A tyrosine, with a second tyrosine right beside it, marks a site made mostly of loops on our target, a Rieske domain-containing protein from Mucilaginibacter. All the structures and binding effects that follow come from calculation, and none from measurement.

The target: MIASAGVAIGSLASCSTLPVYQTAISNQTVTVPASLFEKSNLQIIQPKNLYYNIALKKENDGSYTALLLRCTHADNQLITTGNGYKCTLHGSAFNQEGQVTIGPAEKPLHKYPTEINNGQIIIHLS

The starting binder, 76 residues in three helices: NAALIFLINLKRFRKLVLKQIRILKYLKRKGFSRKKIIKHVHKYMKIRKRIIEQNPEPPFFQLFRLFQRNVNQILQ

A model of the two together, with the target as the first chain:
Amino acid sequence: MIASAGVAIGSLASCSTLPVYQTAISNQTVTVPASLFEKSNLQIIQPKNLYYNIALKKENDGSYTALLLRCTHADNQLITTGNGYKCTLHGSAFNQEGQVTIGPAEKPLHKYPTEINNGQIIIHLS
Amino acid sequence: NAALIFLINLKRFRKLVLKQIRILKYLKRKGFSRKKIIKHVHKYMKIRKRIIEQNPEPPFFQLFRLFQRNVNQILQ
Repeated sequence: MIASAGVAIGSLASCSTLPVYQTAISNQTVTVPASLFEKSNLQIIQPKNLYYNIALKKENDGSYTALLLRCTHADNQLITTGNGYKCTLHGSAFNQEGQVTIGPAEKPLHKYPTEINNGQIIIHLS
Repeated sequence: NAALIFLINLKRFRKLVLKQIRILKYLKRKGFSRKKIIKHVHKYMKIRKRIIEQNPEPPFFQLFRLFQRNVNQILQ
């Protein structure tokens, strides 16, 4: 499926070939509505003031995990693979928890703290 | 003045990004090896780090994302 803009990803502005949610950074946070997770446990967030996407995953206990999709080997933007994330440059791979599964990357993905407030998920970038 | 410097830097960065995308597409179209294409991408990433750290504003982020999207399309 070419992911039409707005079809399972909550994009407000466009039909796009990548299913991402675009948002702005405010006060070193990224805020997204929890309603994005009504049909999917994974959302790719594209903050306007950050160079990399964030994978936001809803966990079984209702908490959220936010991973920076920046390859820890060569700083390339990671893509999703269904079971995790992959770097197209040198083939590093990371699981859904951000742990390295295939080198040459050696460090896990950066995690951001999250909290839930008034139906909004707040990702703290600092 | 700061606004003029910002616009000049943005124009220069836009030219750099568009040129590098054309080179990337040319290398792919002509069948250059994956290693050659990766070497080109690494060169741009060095330049990106300096320019983006000096200009942390949305238009520069958008141009970086444009390049990254093309890299992933070519190497995926």

Each round makes one swap in the working design, the best binder so far, and compares the two. At the outset, the model cannot place the binder on the target with confidence.

## Round 1: N72Y

Q: Does N72Y, in helix 3, make the binder less effective?

A: Yes, it is predicted to be less effective. Neither the small amide nor the bulky phenol gives a dependable pose, so we have no contacts to explain the difference. N72 stays.

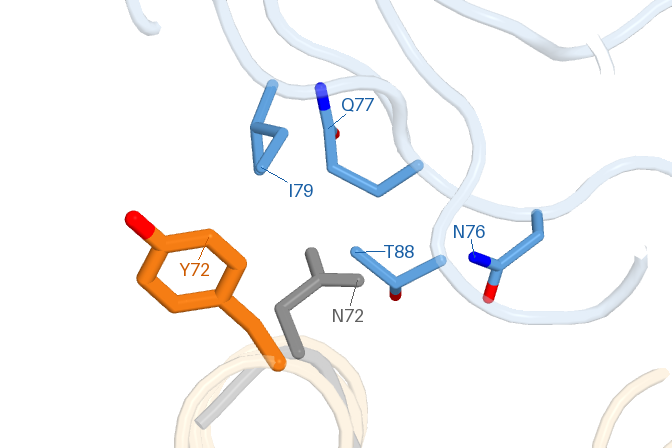
N72Y near target N76, Q77, I79 and T88, with the old side chain gray, the new one orange and target residues blue. In every panel, a dashed line is a polar contact in that particular model; the text counts only contacts that most of the models share.

## Round 2: R48L

Q: Would you expect R48L, in helix 2, to give a better binder?

A: Yes, a far better one by prediction, and it becomes the working design. The binder now docks convincingly, yet its L48 makes no lasting contact with the target. The effect is presumably indirect: leucine may help the helices pack together where a charged arginine does not.

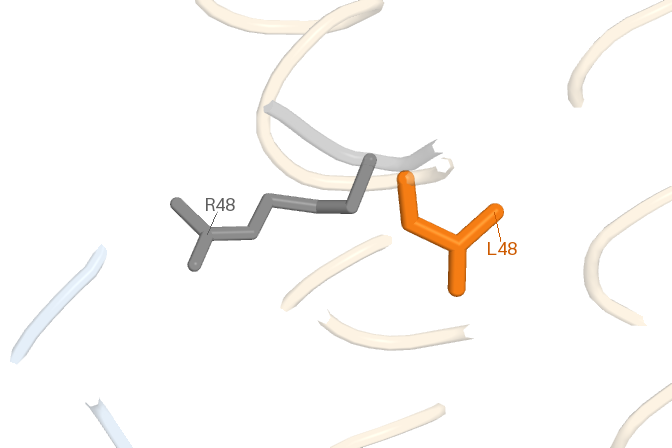
R48L, with the old binder laid onto the new pose and no target residue near enough to draw.

## Round 3: Q68R

Q: Q68R, in helix 3, would impair recognition of the target. True?

A: True, predicted recognition is badly impaired. The binder's Q68 rests against target Q77, whereas with arginine no reliable pose emerges. A longer, charged side chain may not fit where the neutral amide does. We keep Q68.

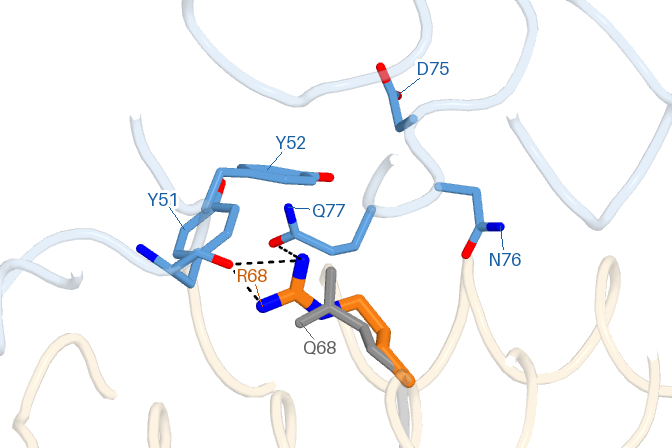
Q68R beside target Y51, Y52, D75, N76 and Q77.

## Round 4: F61H

Q: For binding, is F61H, in helix 3, an upgrade or a downgrade?

A: A large downgrade, as computed. The binder's F61 lies against target N49, L50 and Y51, and with histidine the docking becomes uncertain. The smaller, more polar ring probably covers this stretch of loop less well, so F61 remains.

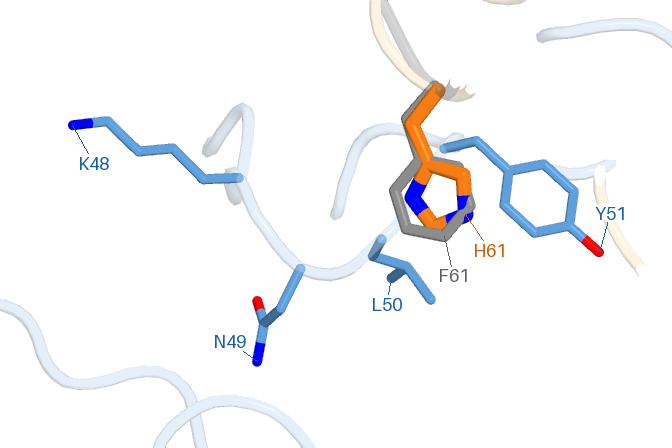
F61H, laid onto the earlier pose, by target K48, N49, L50 and Y51.

## Round 5: F64L

Q: Is F64L, in helix 3, tolerated without loss of affinity?

A: No, much of the predicted affinity is lost. Leucine still touches target Y51, as phenylalanine does, but the binder shifts. Its P58 reaches target K48, while its M45, R65 and N72 lose contacts with target N76, Y52 and the Q77 backbone, respectively. A flat ring against the tyrosine seems to steady the whole arrangement, and we retain F64.

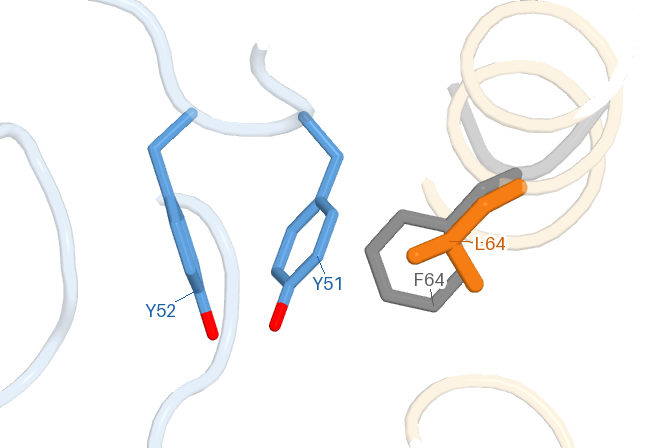
F64L next to target Y51 and Y52.

## Round 6: F61I

Q: Is the F61I variant a stronger binder?

A: No, it is predicted to be much weaker. Isoleucine keeps phenylalanine's contacts with target N49 and Y51 but misses L50. As the pose moves, binder Q68 gains a hydrogen bond to the target's Y51 backbone, and binder M45 leaves target N76. Being hydrophobic is apparently not enough here, and F61 stays.

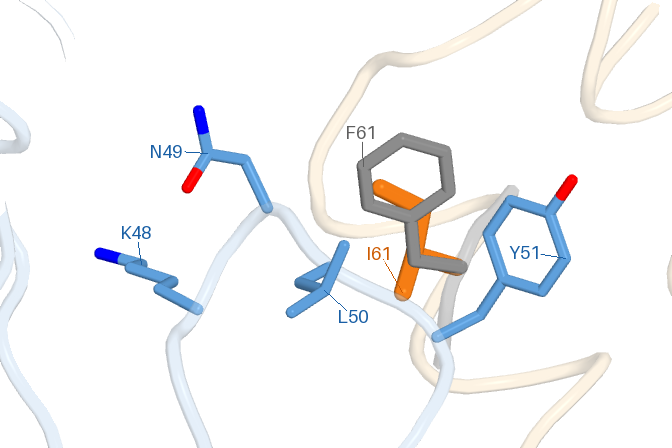
F61I among target K48, N49, L50 and Y51.

## Round 7: R65K

Q: Does R65K, in helix 3, cost the binder any effectiveness?

A: Yes, a great deal in the model. The binder's R65 lies along target Q46, Y51 and Y52, and hydrogen-bonds to N53 and the backbone of P47, L50 and Y52. Lysine holds on to just P47, L50 and Y51, and the binder moves, its Q68 bonding to the target's Y51 backbone.

The charge is unchanged, so the likely loss is arginine's broad guanidinium group, which donates hydrogen bonds in several directions at once. We keep R65.

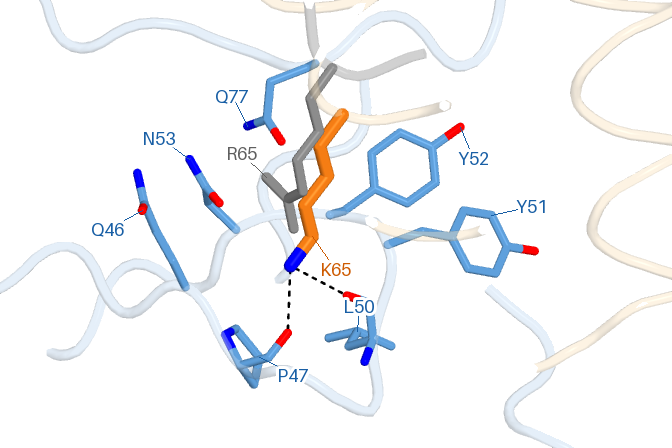
R65K with target Q46, P47, L50, Y51, Y52 and N53.

## Round 8: Q68D

Q: Should we expect Q68D to bind better than the working design?

A: No, it is computed to be far poorer. Aspartate keeps the contact with target Q77 and adds a hydrogen bond to Y51, but the pose changes. Binder K49 gains bonds to the target backbone at A74 and D75, while binder R34, I38 and M45 let go of target T88, H90 and N76, respectively. Both charges have now fared badly here, which suggests that a neutral amide suits the spot. Q68 remains.

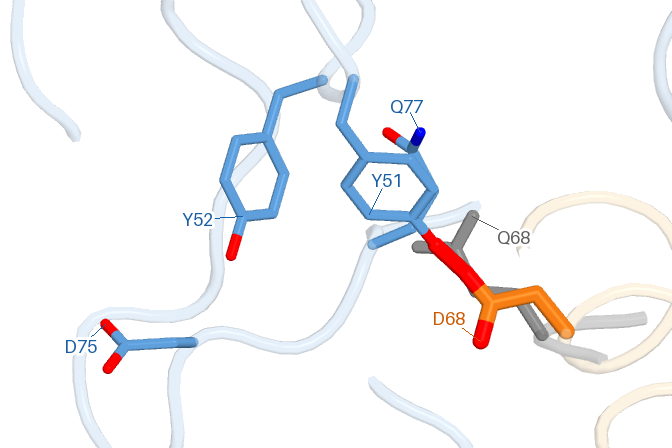
Q68D near target Y51, Y52, D75 and Q77.

## Round 9: F61L

Q: True or false: F61L would impair recognition?

A: True, and severely, by prediction. Like isoleucine, leucine touches target N49 and Y51 but loses L50, and in the shifted pose binder Q68 again bonds to the target's Y51 backbone. Taken with histidine, these results imply a need for a broad, nonpolar ring. F61 is retained.

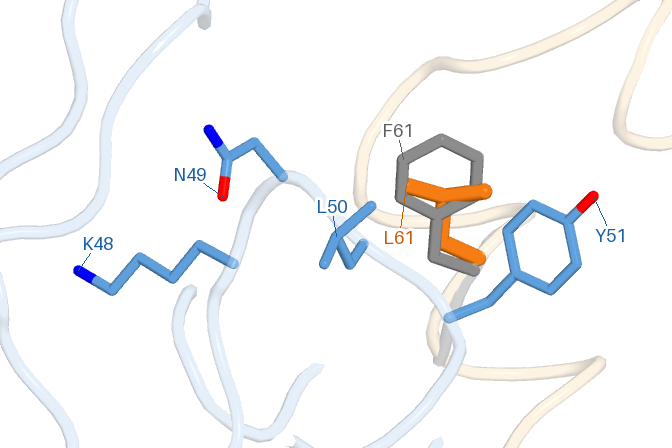
F61L by target K48, N49, L50 and Y51, with the old binder laid onto the new pose.

## Round 10: R65L

Q: Does R65L move binding up or down?

A: Far down, the model predicts. Leucine's side chain can donate none of the hydrogen bonds that arginine makes to the target's loop, and the binder no longer finds a trustworthy pose. We stay with R65.

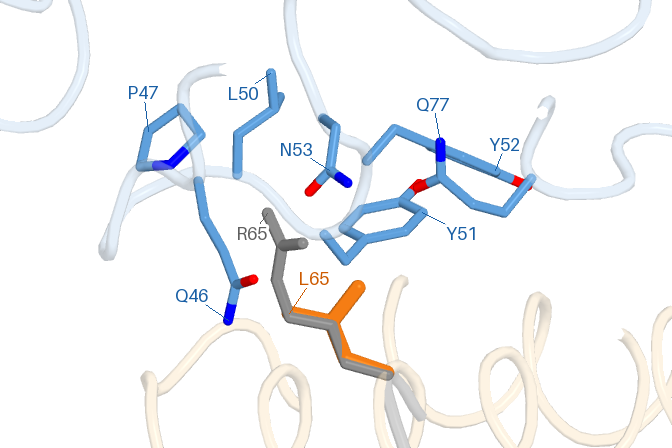
R65L, laid onto the earlier pose, near target Q46, P47, L50, Y51, Y52 and N53.

## Round 11: R65T

Q: Can the binder take R65T and keep its affinity?

A: No, predicted affinity falls steeply. The pose is again unresolved. Threonine can hydrogen-bond, but is probably too short to reach the target backbone that arginine grips at P47, L50 and Y52. R65 stays.

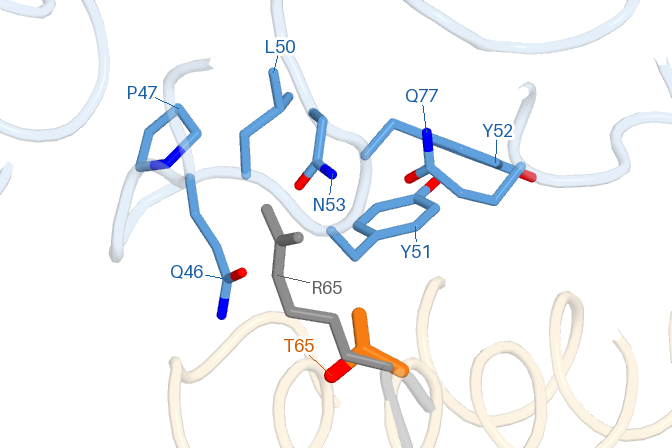
R65T, laid onto the earlier pose, beside target Q46, P47, L50, Y51, Y52 and N53.

## Round 12: Q76G

Q: Does Q76G, at the binder's C-terminal tip, give a stronger binder?

A: No, a weaker one is expected. The binder's Q76 leans on target I79, whereas glycine only grazes target T88, and the pose shifts. Removing the side chain plausibly costs useful cover at the edge of the site, so we keep Q76.

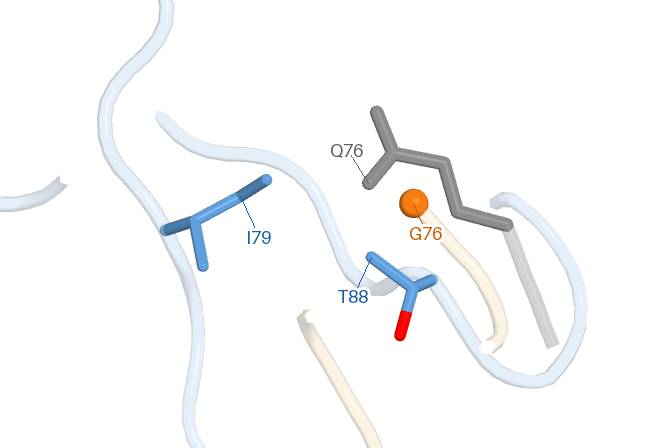
Q76G next to target I79 and T88.

## Round 13: N72H

Q: Is the binder less effective with N72H?

A: Yes, in the prediction it is. The binder's N72 hydrogen-bonds to target N76, T88 and the Q77 backbone, and touches I79. Histidine keeps the backbone bond and rests on Q77 and I79, but drops the bonds to N76 and T88.

The binder shifts too: its K49 gains bonds to target Y51 and Y52, while its R65, L75 and Q76 lose touch with target Y51, T88 and I79, respectively. The compact amide seems the better fit, and N72 remains.

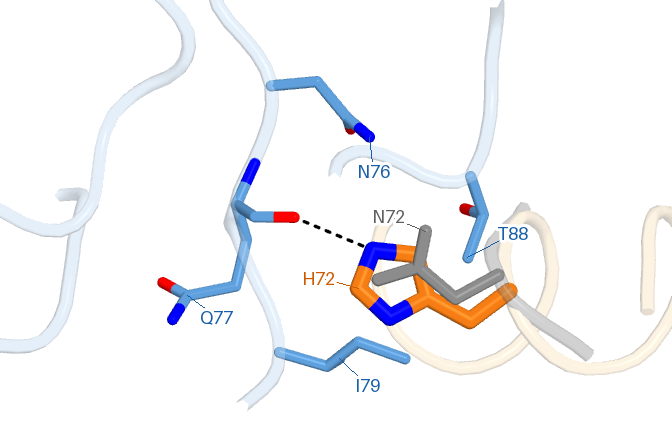
N72H among target N76, Q77, I79 and T88, with the old binder laid onto the new pose.

## Round 14: N72R

Q: Is the N72R version a better binder than the working design?

A: No, it is predicted to be much poorer. Asparagine's bonds to target N76, Q77 and T88 give way to a pose too uncertain to read. Tyrosine, histidine and arginine are all larger than asparagine, so space may be tight here. We keep N72.

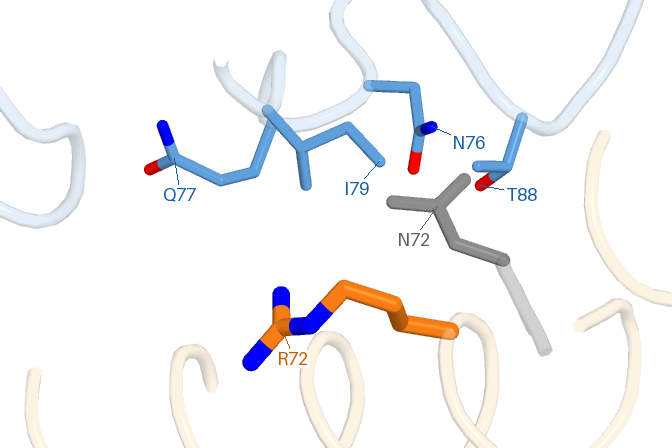
N72R with target N76, Q77, I79 and T88.

## Round 15: A3N

Q: A3N, in helix 1, would impair recognition. Is that so?

A: Not so; predicted recognition holds about steady. The pose shifts, but neither alanine nor asparagine has a persistent contact with the target, which may be why the added polarity matters little. The swap is not carried forward.

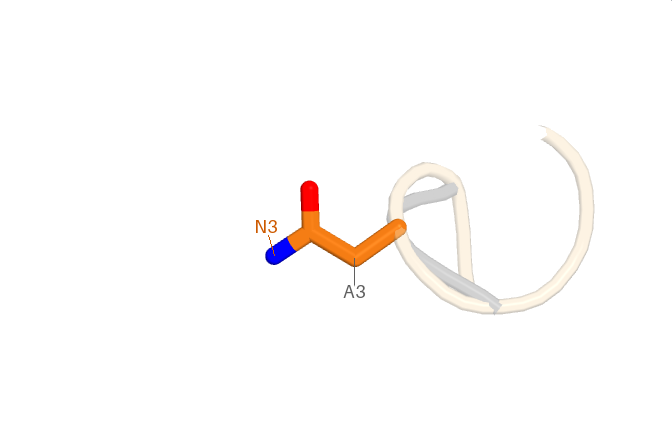
A3N, with the old binder laid onto the new pose and no target residue within drawing range.

## Round 16: H40K

Q: Is H40K, in helix 2, an upgrade or a downgrade?

A: A predicted upgrade, and it joins the working design. Neither side chain steadily touches the target, but the binder resettles. Its R34 gains a hydrogen bond to the target's L89 backbone, its K49 bonds to target Y52, and its P58 meets target K48. Meanwhile binder V41 leaves target L89, and binder R65 stops lying against target Y51 and Y52. Lysine may favor the helix, though the contacts do not reveal the cause.

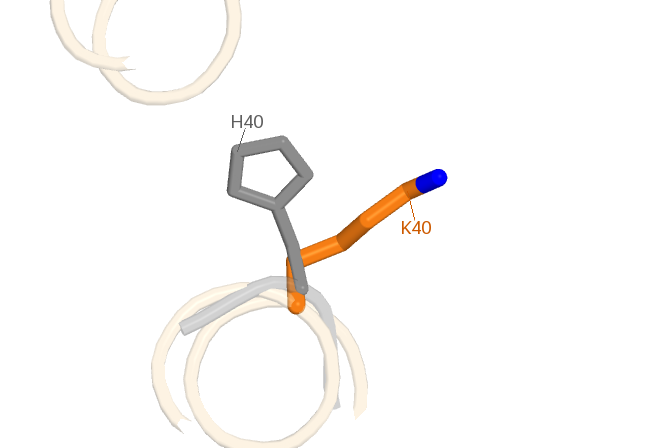
H40K, with the old binder laid onto the new pose and no target residue close enough to show.

## Round 17: F64Y

Q: Is F64Y tolerated with affinity intact?

A: Yes, computed affinity is about the same. Tyrosine lies against target Y51 just as phenylalanine does, which, given the leucine result, suggests that the ring is what matters. The backbone of binder K49 gains a bond to target Y51, and binder Q68 trades its contact with target Y52 for a bond to N76. With no clear gain, F64 stays.

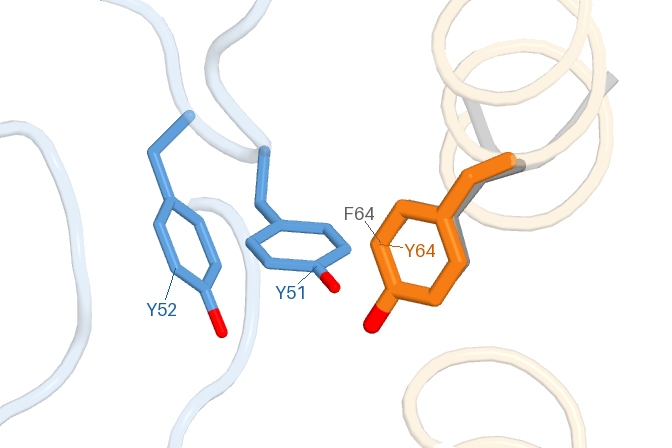
F64Y beside target Y51 and Y52.

## Round 18: M45K

Q: Does M45K, in helix 2, make a stronger binder?

A: Yes, it is predicted to be stronger, and we adopt it. Methionine merely rests against target D75, whereas lysine hydrogen-bonds to the D75 backbone and to target N76. Binder Q68 also gains a bond to the target's Q77 backbone. This polar loop appears to suit a long side chain tipped with a hydrogen-bond donor.

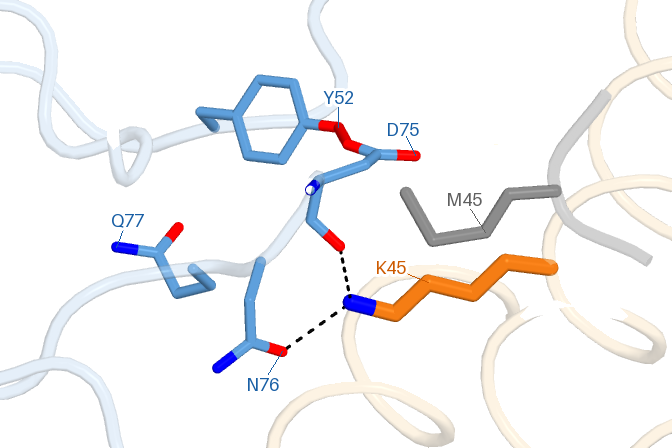
M45K near target Y52, D75, N76 and Q77.

## What the target asks of a binder

The best design is H40K/M45K/R48L, which docks with confidence and is predicted to bind far better than the start: NAALIFLINLKRFRKLVLKQIRILKYLKRKGFSRKKIIKKVHKYKKILKRIIEQNPEPPFFQLFRLFQRNVNQILQ

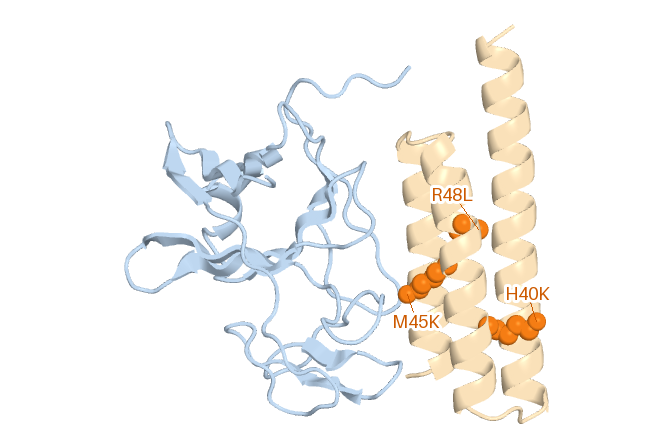
The final complex, with the target pale blue, the binder pale orange and the side chains that differ from the start as orange spheres.

The predictions favor an interface built on the binder's helix 3. Position 61 calls for phenylalanine across target N49, L50 and Y51, and position 64 for phenylalanine or tyrosine against target Y51. Position 65 needs arginine to bond with the backbone of that loop. Neutral amides suit the rest: Q68 bridges target Y51 and Q77, N72 bonds to target N76, Q77 and T88, and the terminal Q76 covers target I79.

On helix 2, the predictions favor lysine at 45, facing target D75 and N76. Binder K49 forms a salt bridge with target D75, despite the like charge of target R70 nearby, and binder R34 and I38 hold the target's loop from T88 to H90, though these positions are untested. Binder L48 and K40 appear to help without steady contact of their own.

The predictions advise against aliphatic replacements for the rings at 61 and 64, histidine at 61, charge at 68, bulk at 72 and glycine at 76. At 65, even lysine is a poor stand-in for arginine.